Point mutations in a nanobody against a cyanobacterial PIN domain-containing protein

The nanobody covered a patch of helices and adjoining loops on its target, a PIN domain-containing protein from Cyanobacteriota. No laboratory measurements were made: all structures and outcomes were computed. Both chains are numbered sequentially, without an antibody numbering scheme.

Target: MVDLYILDTDCVSLILYNQPQLIANTAKHQVAITIVTVQELFNGWVNRINDTSQINNLPQLYSKFWTTVKYLQTMEILDFTPEADHCLKQLLTNNPPLRKNRLQKDMRIGAIALSIGATVVTRNQKDFTQIPRLKIEDWTL

Starting nanobody: QVQLVESGGGLVQAGGSLRLSCAASGSLLDYQFVGWYRQAPGKQRELVAAISLIGVIVYADSVKGRFTLSRDNAKNTVYLQMNSLKPEDTAVYYCNVKRRRHYWGQGTQVTVSS

Initially, the binder's CDR1 lay against target Ile23, Thr26, Ala27 and Thr74, and CDR2 covered Leu16, Asn18, Ile23, Ala24, Lys70 and Tyr71. CDR3 reached target Thr26, His29 and the stretch from Gln73 to Glu76. Mutations below are in the binder, and the residues they contact are the target's.

Design 1. The predicted affinity conferred by p.Arg100Gly trailed far behind that of the starting nanobody. In CDR3, arginine had hydrogen-bonded to the Met75 backbone and rested against Met75 and Glu76. Glycine yielded no reliable pose, suggesting that this side chain helped anchor the loop.

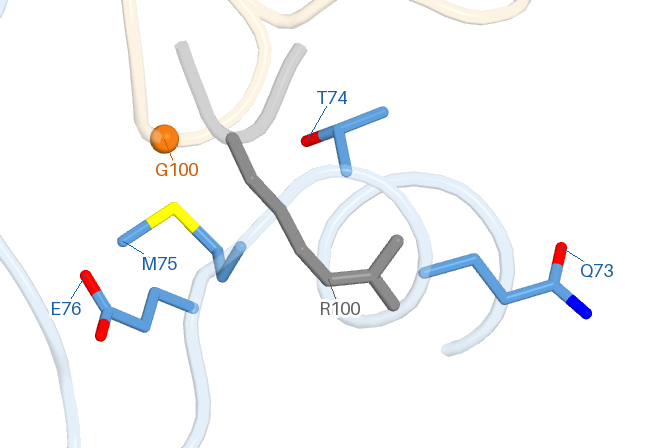
Binder p.Arg100Gly near target Gln73 to Glu76, with the old side chain gray, the new residue orange and target residues blue. Only one of the repeated predictions is pictured each time, with dashes for its possible hydrogen bonds; some don't hold up in repeat predictions, and the text doesn't count them.

Design 2. The CDR1 mutation p.Phe33Met was a loss for predicted binding. Phenylalanine had lain against helical Ile23, Thr26 and Ala27. Methionine kept Ile23 and Ala27 but lost Thr26, and its flexible chain may have fitted the helix less snugly.

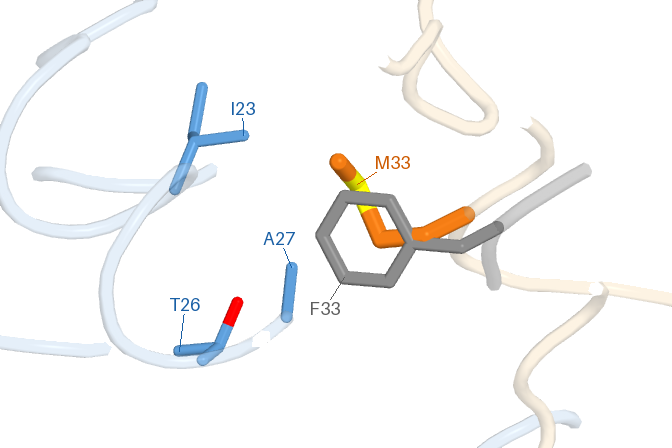
Binder p.Phe33Met with target Ile23, Thr26 and Ala27.

Design 3. Bearing p.Arg100Ser, the binder was predicted to bind less strongly. Serine gave up Met75, stayed against Glu76 and hydrogen-bonded to Glu76 and the Val31 backbone. Binder Gln32 gained Met75 and Lys98 gained Ala27, but these additions apparently did not replace arginine's reach.

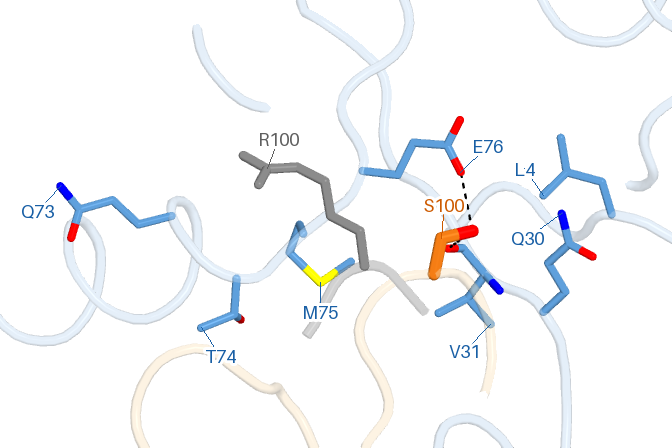
Binder p.Arg100Ser with target Val31, Met75, Glu76 and nearby residues.

Design 4. Predicted affinity with p.Phe33Asn fell below that of the starting nanobody. The polar asparagine only grazed Ile15, Asn18 and Ile23, probably a poor match for this largely nonpolar surface, and the pose shifted. Binder Gln32 gained Ile15, Tyr71 and a hydrogen bond to Thr74. However, framework Tyr37 lost its bond to the Ala27 backbone, and CDR2 Ile54 and Val56 left Asn18.

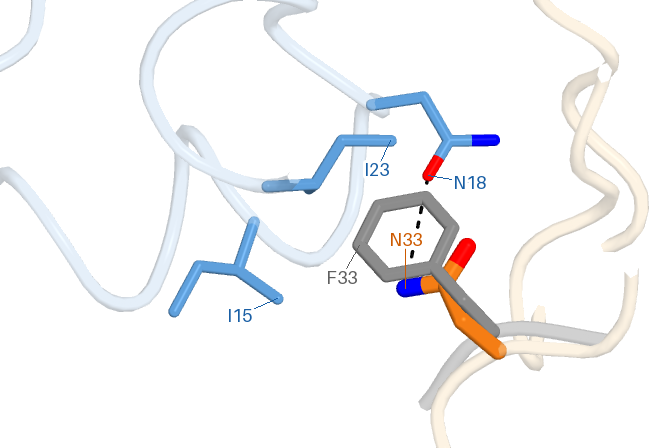
Binder p.Phe33Asn near target Ile15, Asn18 and Ile23, with the old binder superimposed on the new pose.

Design 5. The CDR2 mutation p.Val56Tyr counted against predicted binding. Valine had sat against Asn18 and Ile23, whereas tyrosine touched Pro20 and Ile23. The large ring seemed less suited to the space beside Asn18.

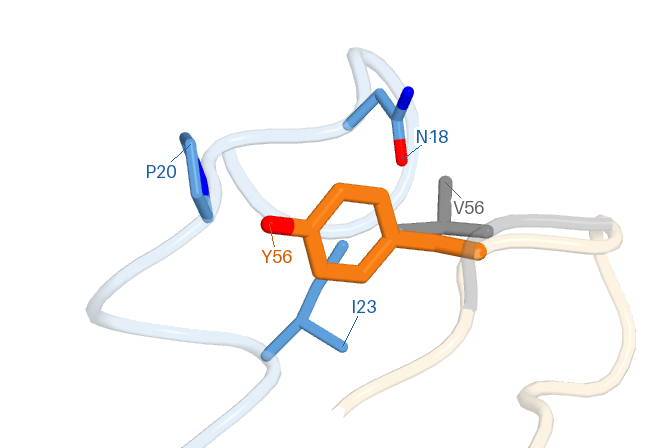
Binder p.Val56Tyr with target Asn18, Pro20 and Ile23.

Design 6. With p.Gln32Leu in CDR1, the binder was expected to hold the target less tightly. Leucine retained glutamine's contact with Thr74 and added Tyr71, while binder Arg100 gained a backbone-to-backbone hydrogen bond with Thr74. These gains did not explain the decline.

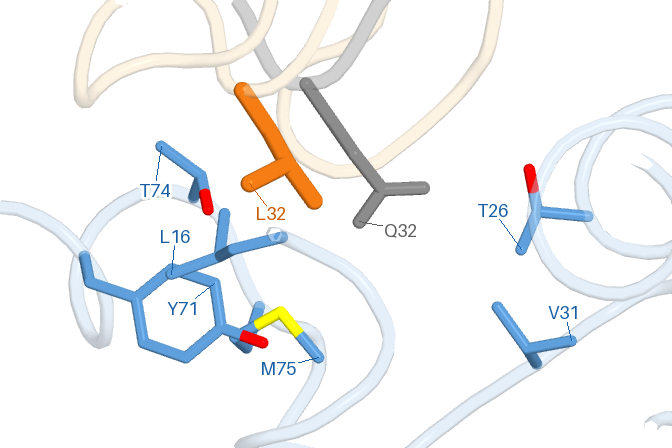
Binder p.Gln32Leu with target Tyr71, Thr74 and nearby residues.

Design 7. The computed affinity conferred by p.Phe33Trp was far below that of the starting nanobody. No dependable pose emerged. The larger indole ring may have been too bulky for phenylalanine's place against Ile23, Thr26 and Ala27.

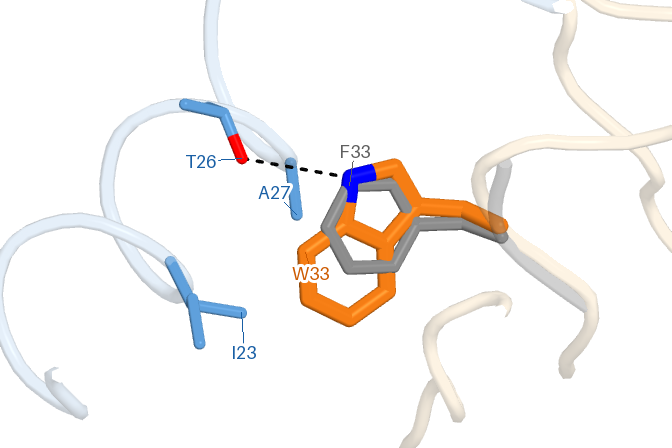
Binder p.Phe33Trp with target Ile23, Thr26 and Ala27.

Design 8. The mutation p.Arg100Tyr was a major setback for predicted binding. The binder could not be placed with confidence. Size alone seemed insufficient beside Met75 and Glu76, since tyrosine is large but lacks arginine's flexibility and positive charge.

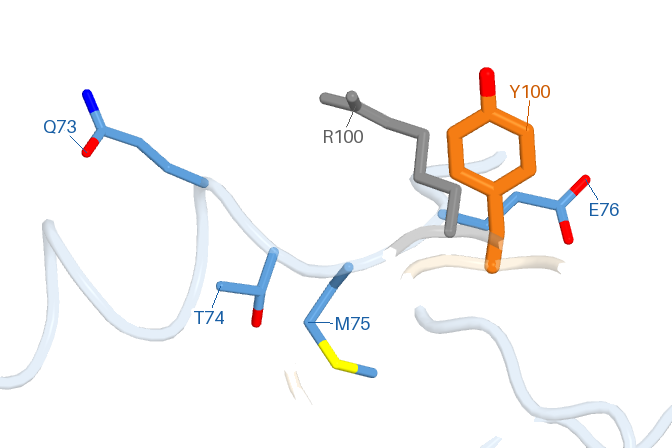
Binder p.Arg100Tyr with target Gln73 to Glu76.

Design 9. Bearing p.Phe33Leu, the binder was predicted to bind more strongly. Leucine kept only Ala27 among phenylalanine's partners. However, binder Ser52 now met Ile23, Val58 met Pro20, and Arg100 formed a backbone-to-backbone hydrogen bond with Thr74. A compact, branched hydrophobe may have let neighboring residues settle closer. This became the best design so far.

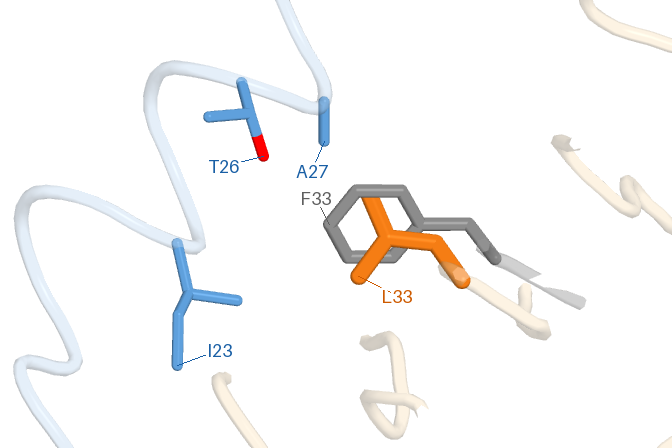
Binder p.Phe33Leu with target Ile23, Thr26 and Ala27.

Design 10. Predicted affinity with p.Gln32Glu exceeded that of the best design so far. In the Leu33 background, glutamine had touched Tyr71 and Thr74 and hydrogen-bonded to the Thr74 backbone. Glutamate, similar in size but negatively charged, lay against Met75 instead. The contacts offered no clear reason for the gain. It was carried forward with Leu33.

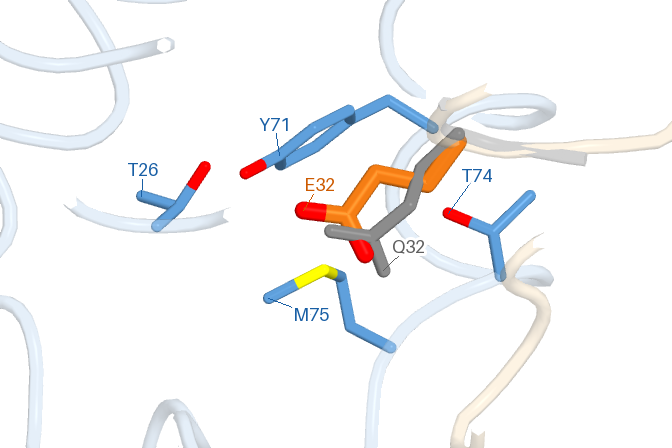
Binder p.Gln32Glu with target Thr26, Tyr71, Thr74 and Met75.

Design 11. Retested in this background, p.Arg100Gly was a heavy loss for predicted binding. Arginine had rested on Met75, with its backbone bonded to that of Thr74. Glycine merely brushed Gln30, Val31, Thr74 and Glu76. The lost bond suggested that the side chain also helped position the main chain.

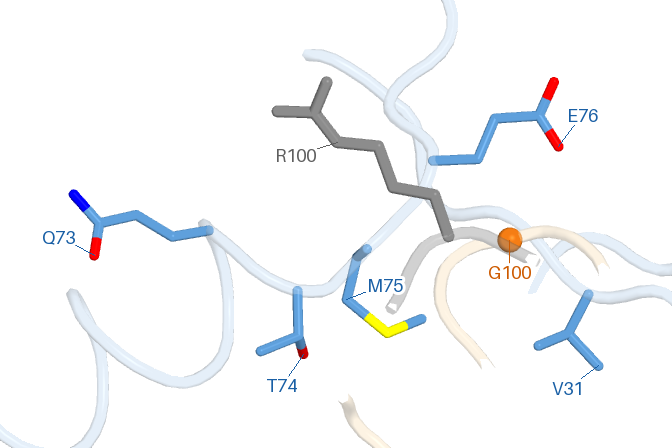
Binder p.Arg100Gly with target Val31 and Gln73 to Glu76.

Design 12. With p.Ser52Gly in CDR2, the binder was expected to bind far less strongly. Serine had touched Ile23, and glycine produced no credible pose. Removing the side chain may have both left a gap and loosened the loop.

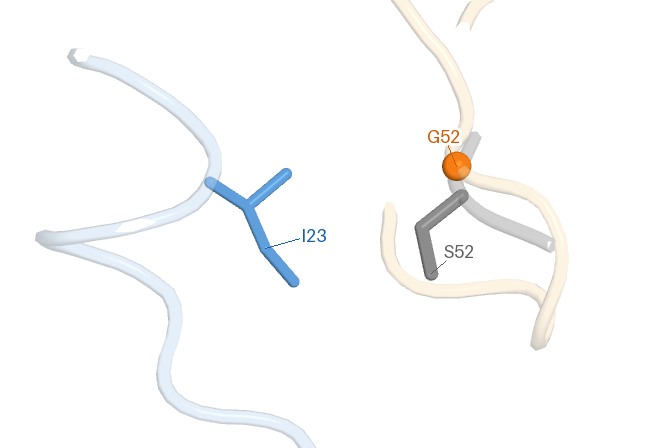
Binder p.Ser52Gly with target Ile23.

Design 13. The modelled affinity conferred by p.Arg99Gln fell well short of that of the best design so far. Glutamine preserved this CDR3 residue's contact with Thr74 but lost the hydrogen bond to the Gln73 backbone. Arginine's length and charge probably suited the carbonyl at this helix end.

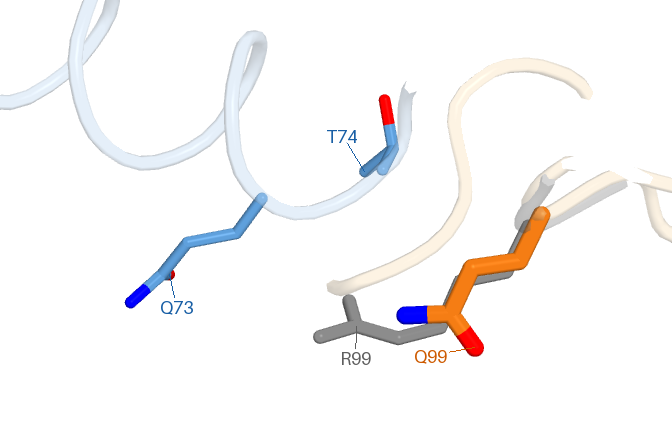
Binder p.Arg99Gln with target Gln73 and Thr74.

Design 14. The CDR2 mutation p.Leu53Glu was strongly unfavorable for predicted binding. Leucine had nestled against Lys70 and Tyr71, and glutamate left the pose unresolved. Despite the lysine's charge, this site seemed to call for nonpolar contact with its hydrocarbon stem and the tyrosine ring.

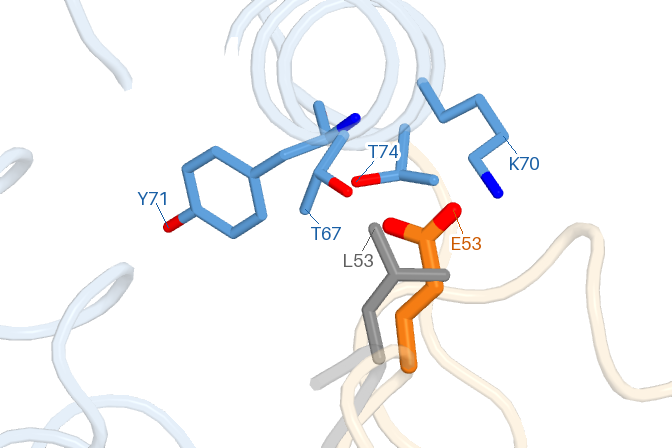
Binder p.Leu53Glu with target Thr67, Lys70, Tyr71 and Thr74.

Design 15. Bearing p.Val56Leu, the binder was predicted to bind more weakly. Leucine kept Ile23 but lost Asn18, although binder Glu32 gained Tyr71. Tyrosine had also lost Asn18, suggesting that the shorter valine fitted this spot better than either.

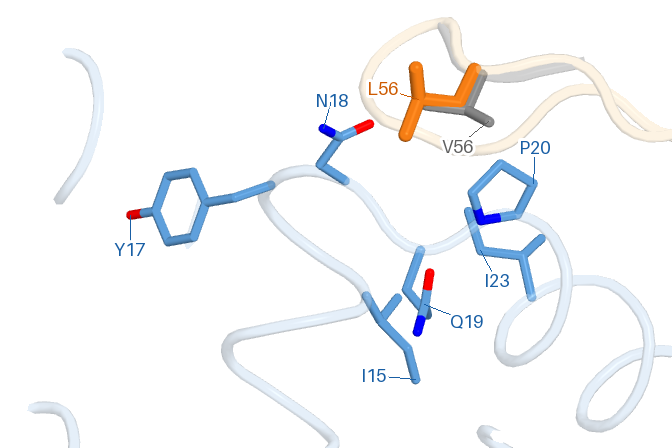
Binder p.Val56Leu with target Asn18, Ile23 and nearby residues.

Design 16. Computed affinity with p.Arg100Thr lagged far behind that of the best design so far. Threonine abandoned Thr74 and Met75, touched Gln30 and Glu76, and hydrogen-bonded to Glu76 and the Val31 backbone. Binder Glu32 gained a bond to Thr26, and Lys98 reached Ala27. As with serine, new polar contacts apparently could not make up for leaving Met75.

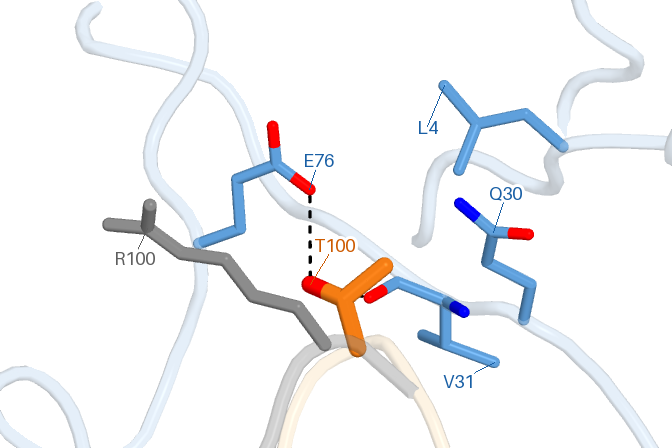
Binder p.Arg100Thr with target Leu4, Gln30, Val31 and Glu76, with the old binder superimposed on the new pose.

Design 17. The CDR3 mutation p.His102Phe was a gain for predicted binding. Histidine had only skimmed Ala27, whereas phenylalanine lay against Ala27 and His29, and binder Arg100 added a hydrogen bond from its backbone to Gln30. The more hydrophobic ring probably covered this helix-to-loop turn better. It was retained alongside Glu32 and Leu33.

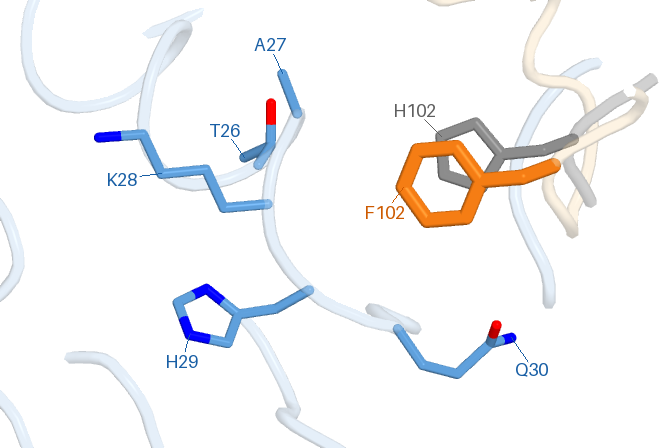
Binder p.His102Phe with target Thr26 to Gln30.

Design 18. With p.Phe102Tyr, the binder was expected to bind less strongly. Tyrosine traded nonpolar contact with Ala27 and His29 for hydrogen bonds to the backbones of Thr26, Ala27 and His29, while binder Val56 gained Pro20. Those bonds may not have repaid the cost of stripping water from the hydroxyl.

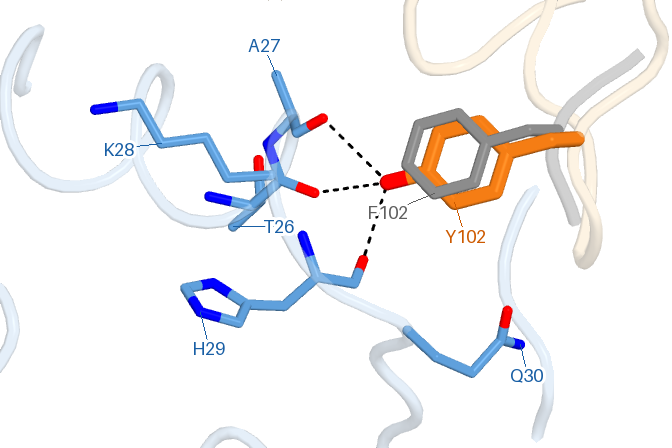
Binder p.Phe102Tyr with target Thr26 to Gln30.

The best design overall was design 17, p.Gln32Glu/p.Phe33Leu/p.His102Phe. Its interface was modelled with confidence, and its predicted binding far surpassed that of the starting nanobody.

Final nanobody: QVQLVESGGGLVQAGGSLRLSCAASGSLLDYELVGWYRQAPGKQRELVAAISLIGVIVYADSVKGRFTLSRDNAKNTVYLQMNSLKPEDTAVYYCNVKRRRFYWGQGTQVTVSS

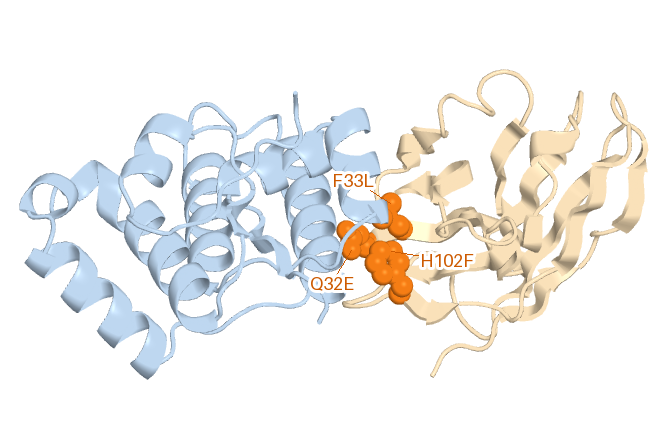
The final complex, with the target pale blue, the binder pale orange and side chains differing from the start as orange spheres.

For this target, the predictions favored arginine at binder positions 99 and 100, engaging the target backbone from Gln73 to Met75, with glutamate at 32 beside Met75. They favored nonpolar side chains of particular sizes elsewhere: leucine at 33 on target Ala27, leucine at 53 on Lys70 and Tyr71, valine at 56 on Asn18 and Ile23, and phenylalanine at 102 on Ala27 and His29. Serine was preferred to glycine at 52. Binder Tyr37 and Lys98 supplied further hydrogen bonds to the target backbone, and Leu47, Ile54 and Val58 added nonpolar contact, but none was varied.

The predictions argued against replacing either arginine, placing tryptophan, methionine or asparagine at 33, using leucine at 32, enlarging 56, putting an acid at 53 or adding a hydroxyl to the ring at 102. Extra contacts or hydrogen bonds alone were not a dependable guide to stronger predicted binding.